Side-chain requirements of a nanobody directed at a GIY-YIG nuclease

The surface covered by the binder in this study combines a stretch of β-strands with the helix and short tail that end the target chain. The target is a GIY-YIG nuclease family protein from Idiomarina sp. 29L, possibly a single domain of it, and the binder is a nanobody (VHH) of 118 residues. Nothing here is measured: the structures are computed, and every effect on binding is a judgement drawn from how favorably the predicted interface is rated.

Target sequence: MSWFVYILKCSDNTYYTGVTKDLKRRVEEHNGDDKKAAKYTKSRRPVCLFWSEPHESRSSACQREAAIKRMRRTEKVELASGV

Starting nanobody: QVQLVESGGGLVQAGGSLRLSCAASGSTLSFYSYGWYRQAPGKQRDFLAVITYQGVTDYADSVKGRFTISRDNAKNTAYLQMNSLKVEDTAVYYCAAKRLGSRLAAYWGQGTQVTVSS

The predicted pose of the binder on its target:
């Protein structure tokens, strides 16, 4: 069973970080479900999956999510390009 | 096992254009992101552009609007279209590729020289 930490690129070119068990469902919720989307992403639709990373536990994914939220924008971008 | 080879560099006048290619071999990279970087003599390597396997892109501010990254999965290749080149763009250009969700380091090409003359 996999957990995912993920980054979305929003329509205003900002980034949103989250955790989920199902990347496709969560991206669809952000783009189309006003109750389940985060406030941040709902106002910045459409959003696209930019990066993800699998984790074996929720705890591991949440720790990684917290670390990514502290990153500068350039550090987040470079996660996807391989720095 | 994955190898990246950059090509398309050379000498160009300021205001001109070049298209760089990054050909991948040894594996299909349909689930990889590609990135372009450059390094001028005496400088740190700078990020330029990234394209994810879903086609989402981002750019360094210094090249936004002038450079365009793209990919062709059928050819296992990424591209960097560079327009309105400046002398300051003179550098060795590197391609990198990273599998989404991998803890492993990115693969890097050996680089291609771009020289912009005034």
């Amino acid at each position: 069973m996999s957990w995912f930490v993920y980054i979305l690129k929003c329509s205003d070119n900002t980034y949103y970080t989250g955790v989920t068990k199902d990347l496709k469902r969560r991206v669809e919720e952000h783009n189309g479900d006003d109750k389940k989307a985060a406030k941040y992403t709902k106002s910045r639709r459409p959003v696209c999956l930019f990066w993800s990373e699998p984790h074996e536990s929720r705890s591991s994914a949440c720790q990684r999510e917290a670390a990514i939220k502290r990153m500068r924008r350039t550090e987040k971008v470079e996660l996807a390009s391989g720095v | 096992q994955v190898q990246l080879v950059e090509s398309g560099g050379g000498l160009v006048q300021a205001g001109g254009s070049l298209r760089l290619s990054c050909a991948a071999s040894g594996s299909t990279l349909s689930f990889y992101s590609y990135g372009w970087y450059r390094q001028a003599p005496g400088k740190q390597r700078d990020f330029l552009a990234v394209i994810t396997y879903q086609g989402v892109t981002d750019y360094a501010d210094s090249v936004k609007g002038r450079f365009t990254i793209s990919r062709d999965n059928a050819k296992n290749t990424a591209y960097l279209q560079m327009n309105s080149l400046k002398v300051e763009d003179t550098a060795v250009y590197y391609c990198a590729a990273k599998r989404l969700g991998s803890r492993l380091a990115a693969y890097w090409g050996q680089g291609t020289q771009v020289t912009v003359s005034s």

Residues are numbered sequentially along each chain, without an antibody numbering scheme. In the starting model, the nanobody's framework residues Tyr37 and Phe47 lie against the target's final helix. CDR2 reaches across Lys9, Tyr15 and Phe50 on the target's strands and also meets the helix, while CDR3 extends from target Trp51 and Ser52 to the tail at Gly82. A script chooses the mutations, and each variant is built from and compared with the best design so far, called the incumbent.

1. The first variant combines S33G in CDR1 with V56Q in CDR2, and it ranks worse than the starting design. Binder Ser33 originally grazes target Ala80, and Val56 rests against target Lys9 and Phe50. The variant cannot be placed on the target with confidence, so its contacts are unknown. Glutamine brings a flexible, polar side chain to a largely nonpolar contact, and glycine may loosen CDR1, but the two effects cannot be separated.

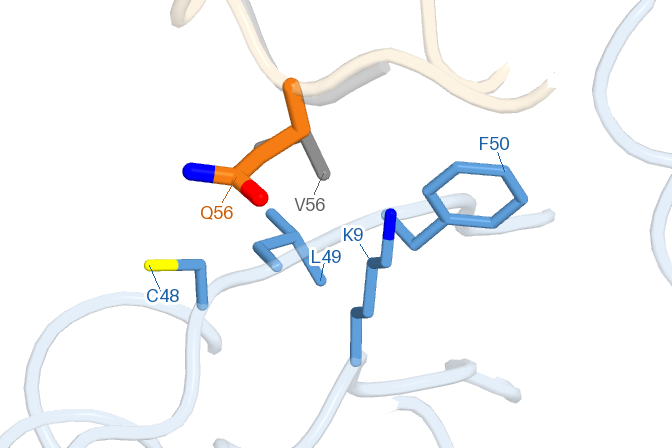
V56Q beside target Lys9, Cys48, Leu49 and Phe50, with the old side chain in gray, the new one in orange and target residues in blue. Here and below, any dashes link polar atoms that lie close in one sampled model; the text goes by what most predictions agree on, which may be fewer bonds.

2. With S33R alone, the nanobody comes out far behind in the prediction. The light contact between the serine and target Ala80 gives way to a model with no dependable binding arrangement. A plausible reading is that a long, charged arginine finds too little room beside this part of the helix.

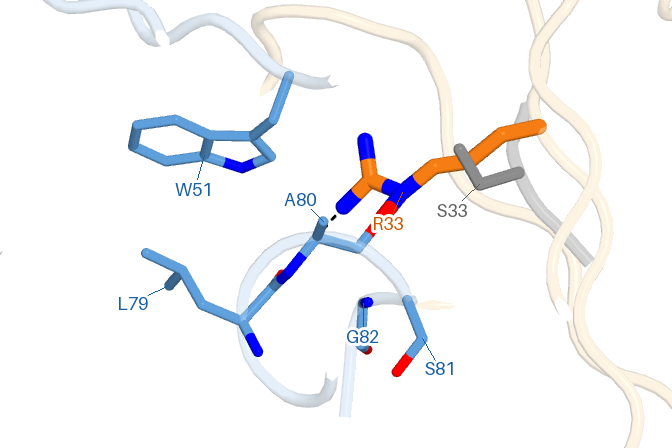
S33R with target Trp51 and the segment from Leu79 to Gly82.

3. L100V, in CDR3, ranks better. Leucine lies against target Trp51, whereas the shorter valine only brushes Ser52, so the local contacts do not explain the gain. The interface also shifts elsewhere. Binder Ser33 and Lys98 settle against target Ala80 as binder Val50 leaves it, and binder Tyr37 exchanges its packing against Ser81 and Val83 for a hydrogen bond to the Gly82 backbone. The benefit may lie in this reseating along the helix and tail. The variant becomes the incumbent.

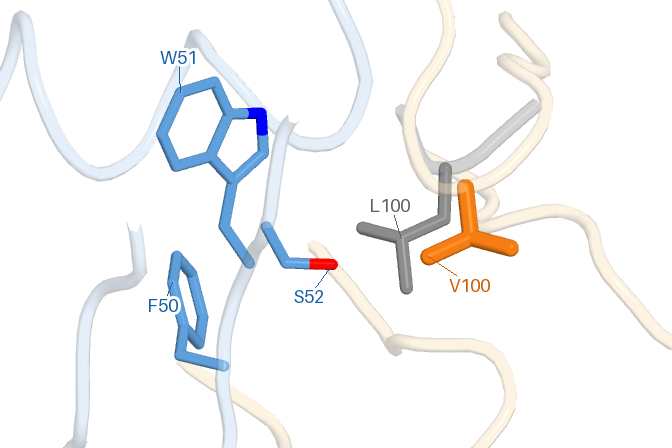
L100V alongside target Phe50, Trp51 and Ser52.

4. A106G, later in CDR3, comes out behind the incumbent. The alanine sits against target Gly82, which glycine, lacking the methyl group, scarcely reaches. Binder Ser33 and Lys98 lose their hold on target Ala80, and Tyr37 loses its hydrogen bond to Gly82. New contacts appear, from binder Val50 to Ala80, Lys98 to Gly82 and Trp108 to Val83, but they seem not to compensate. Ala106 stays in the incumbent.

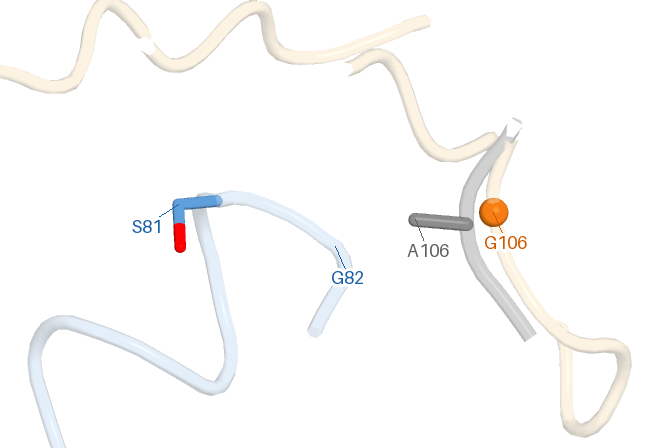
A106G next to target Ser81 and Gly82.

5. The CDR2 mutation D58S ranks far worse. In the incumbent, binder Asp58 forms a salt bridge with target Arg73, hydrogen-bonds to Tyr15 and lies against Val77, engaging strand and helix together. With serine, the prediction no longer settles on a reliable complex. Serine is shorter and uncharged, so the loss of the carboxylate and its polar partnerships is the likely cause.

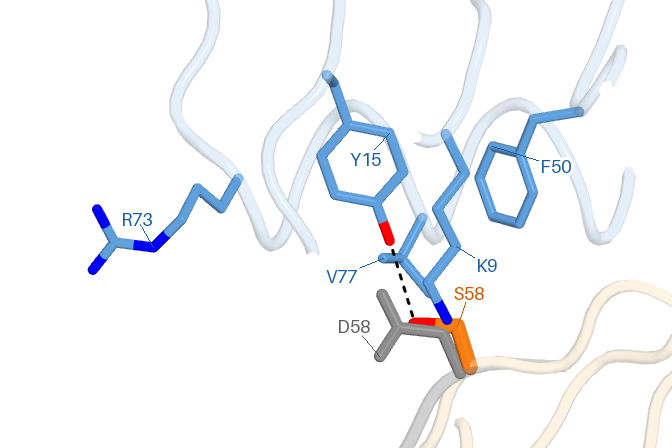
D58S among target Lys9, Tyr15, Phe50, Arg73 and Val77.

6. Pairing D58R with G101I in CDR3 leaves the variant far behind in the prediction. Beyond the interactions of Asp58, the incumbent has a backbone-to-backbone hydrogen bond from binder Gly101 to target Ser52, and the variant yields no trustworthy model in which to follow either site. Arginine would bring positive charge toward target Arg73 and Lys9, while a branched isoleucine could disturb the close approach of the backbones. The serine variant suggests that losing Asp58 is enough, so the cost of G101I remains unknown.

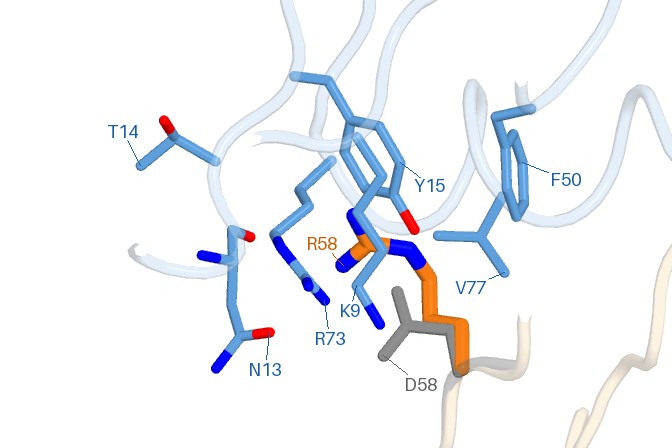
D58R near target Lys9, Tyr15, Phe50, Arg73 and Val77, with the variant laid onto the earlier design's pose.

7. V56I ranks about level with the incumbent. Both side chains lie against target Phe50, but valine also meets Lys9, whereas isoleucine reaches Cys48. The extra carbon preserves the branched, hydrophobic character of the position and apparently trades one neighbor for another. Val56 is retained.

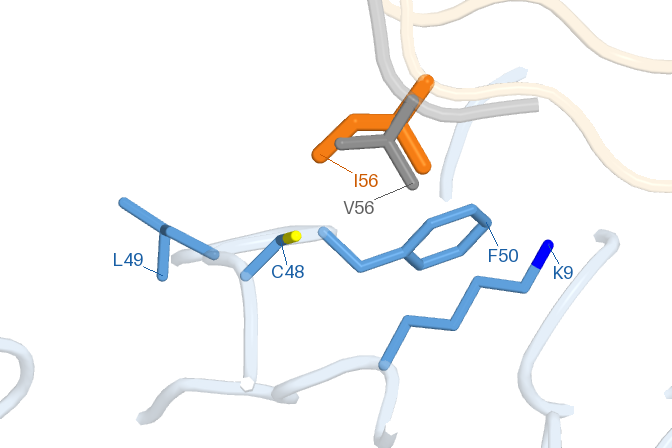
V56I with target Lys9, Cys48, Leu49 and Phe50.

8. At the same position, V56T ranks far worse. Valine's contacts with target Lys9 and Phe50 have no identifiable counterpart, because the variant's placement is uncertain. Threonine has nearly the shape of valine but carries a hydroxyl in place of a methyl group, which points to polarity as the problem. That inference agrees with the tolerance of isoleucine and is compatible with the earlier glutamine variant.

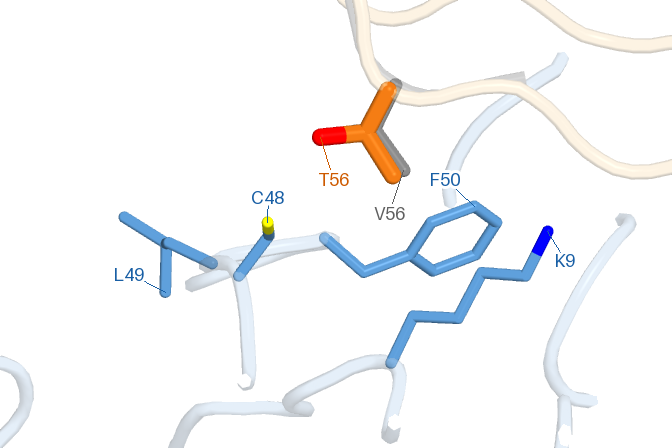
V56T against target Lys9, Cys48, Leu49 and Phe50.

9. A variant carrying G35I in CDR1 and T57S in CDR2 comes out far behind. Binder Gly35 just reaches target Ser81 in the incumbent, and Thr57 hydrogen-bonds through its backbone to target Lys9. No convincing complex emerges after the change. Serine could in principle keep a backbone bond, whereas isoleucine adds bulk close to the helix. Crowding is therefore a reasonable suspicion, though neither mutation is tested alone.

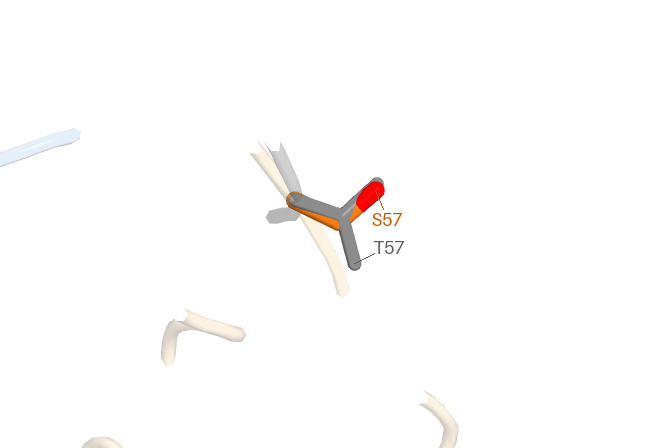
T57S, with no target residue close enough to be drawn.

10. K98L and V100I, both in CDR3, together rank far worse. Binder Lys98 donates a hydrogen bond to the backbone of target Leu79 and runs along Ala80 and Ser81, while Val100 makes only glancing contact with Ser52. The variant's binding mode is left unresolved. Leucine has no amino group to offer a carbonyl near the end of a helix, making K98L the more obvious suspect, but a contribution from V100I cannot be excluded.

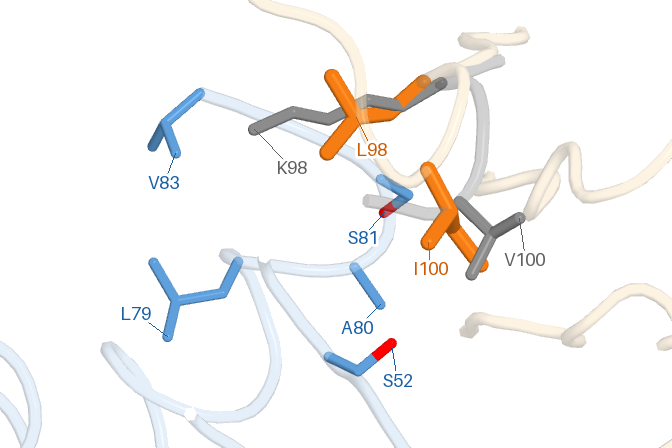
K98L and V100I near target Ser52, Leu79, Ala80, Ser81 and Val83, with the variant laid onto the earlier design's pose.

11. T52G, in CDR2, falls far behind in the prediction. The threonine presses against target Phe50, an aromatic ring also contacted by binder Val50 and Val56, and without it the nanobody has no well-defined position on the target. Glycine removes part of the cover over that ring and frees the backbone, and either effect could account for the result.

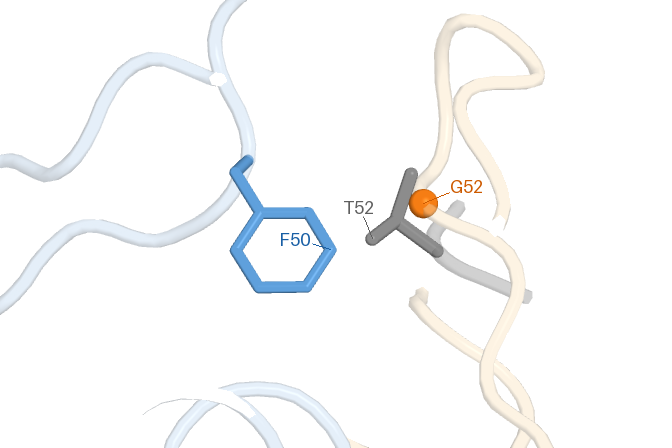
T52G beside target Phe50.

12. S33F ranks far worse than the incumbent. Binder Ser33 by now sits directly against target Ala80, and the phenylalanine variant cannot be modelled there with any assurance. Since a large aromatic residue fares as poorly as a large charged one, limited space is the simplest explanation. The glycine variant, with its second mutation, cannot show whether something smaller than serine would serve.

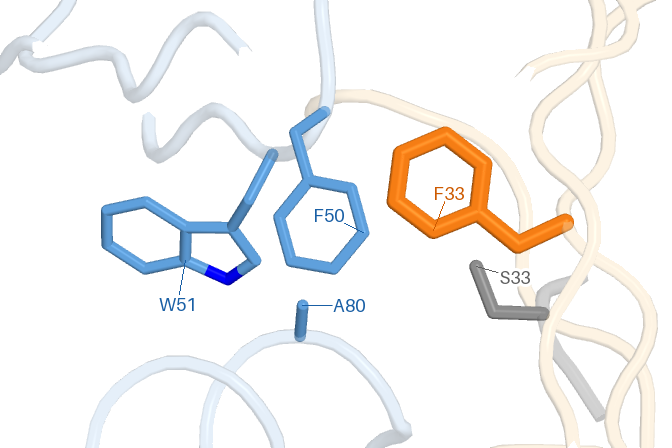
S33F with target Phe50, Trp51 and Ala80.

13. V100F combined with A106G comes out ahead in the prediction. Where valine only skims target Ser52, phenylalanine spreads across Leu49, Trp51 and Ser52. Binder Gly106 again makes little contact with target Gly82, Trp108 gains a contact with Val83, and Ser33 draws away from Ala80. Because A106G alone ranks worse on the same background, the gain most likely comes from the phenylalanine, whose flat ring suits this hydrophobic patch. Size alone is no guide, given that valine outranks leucine here. Both mutations pass into the new incumbent, although V100F is never tested by itself.

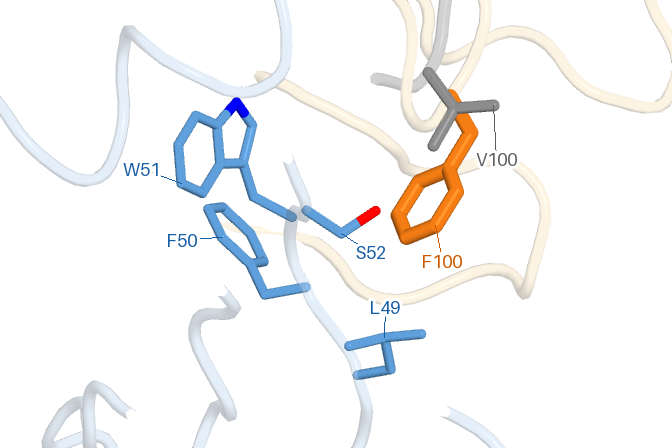
V100F against target Leu49, Phe50, Trp51 and Ser52.

14. R103Y, in CDR3, ranks worse. Binder Arg103 lies along target Glu53 and Pro54, forming a salt bridge with Glu53 and hydrogen bonds to the Pro54 backbone and to His55. Tyrosine keeps the packing against Glu53 and Pro54 but none of the polar bonds. Covering this strand thus appears to be worth less than also meeting it with a positively charged hydrogen-bond donor, and Arg103 is kept.

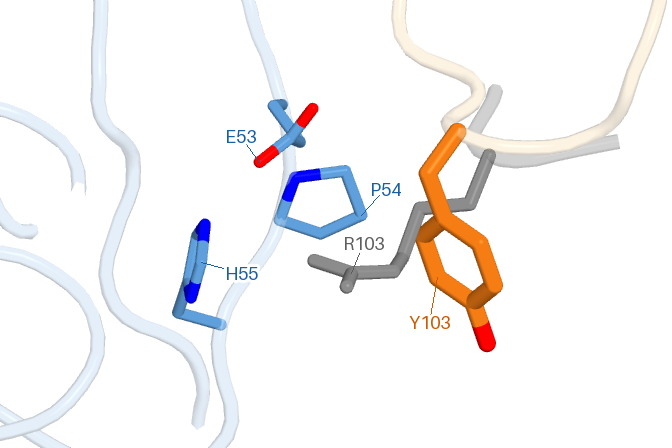
R103Y alongside target Glu53, Pro54 and His55.

15. The CDR1 mutation L29F leaves the ranking essentially unchanged. Neither leucine nor phenylalanine makes a persistent contact with the target, as expected of a neutral exchange outside the interface. The incumbent keeps Leu29.

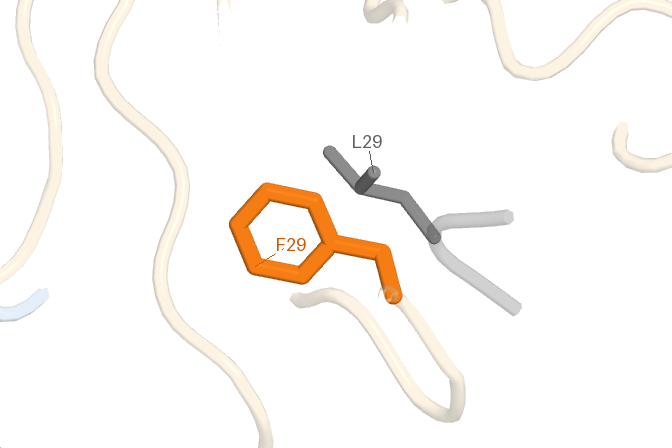
L29F, with the old binder laid onto the new pose and no target residue near enough to be drawn.

16. With S102T in CDR3, the variant ranks better. The serine has no consistent partner on the target, whereas threonine lightly touches Ser52, Glu53 and Pro54. Such faint contacts explain the gain only in part; the branched side chain may also steady the loop between binder Gly101 and Arg103, both of which engage this strand. The mutation is carried forward.

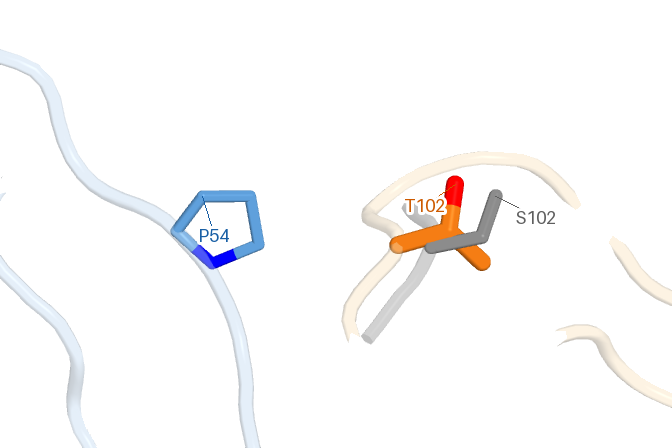
S102T beside target Pro54.

This last incumbent is the best design overall. It differs from the start by L100F, S102T and A106G, all in CDR3, ranks far better than the starting nanobody, and has a confidently predicted interface.

Final nanobody: QVQLVESGGGLVQAGGSLRLSCAASGSTLSFYSYGWYRQAPGKQRDFLAVITYQGVTDYADSVKGRFTISRDNAKNTAYLQMNSLKVEDTAVYYCAAKRFGTRLAGYWGQGTQVTVSS

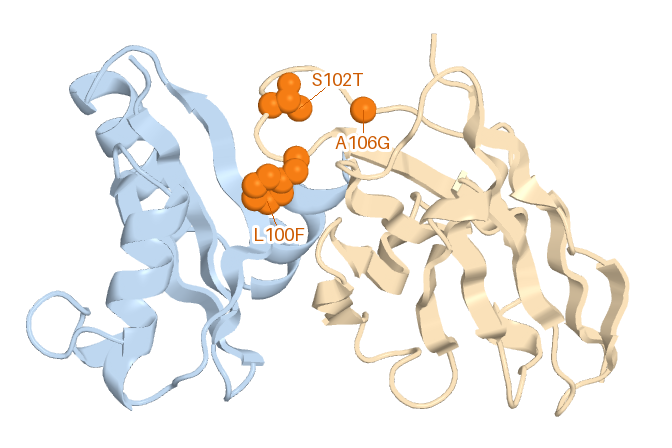
The whole final complex, with the target in pale blue, the binder in pale orange and the side chains that differ from the start as orange spheres.

On this target, the predictions favor a binder that holds both the strands and the final helix. In CDR2, they favor aspartate at position 58 for target Arg73 and Tyr15, and close cover of target Phe50, with threonine at 52 and a branched hydrophobic residue, valine or isoleucine, at 56. In CDR3, they favor phenylalanine at 100 over target Leu49 and Trp51, threonine at 102, and arginine at 103 for Glu53, Pro54 and His55. Along the helix and tail, the modelled interface rests on binder Tyr37, Phe47, Lys98 and Trp108, though none is probed individually. Glycine at 106 accompanies the best design without any evidence that it helps.

The predictions disfavor bulky side chains at binder position 33, a polar residue at 56, loss of the side chain at 52, and removal of the charge at 58 or 103. More tentatively, since these changes occur only in pairs, they counsel against enlarging Gly35 or Gly101 and against giving up the amino group of Lys98.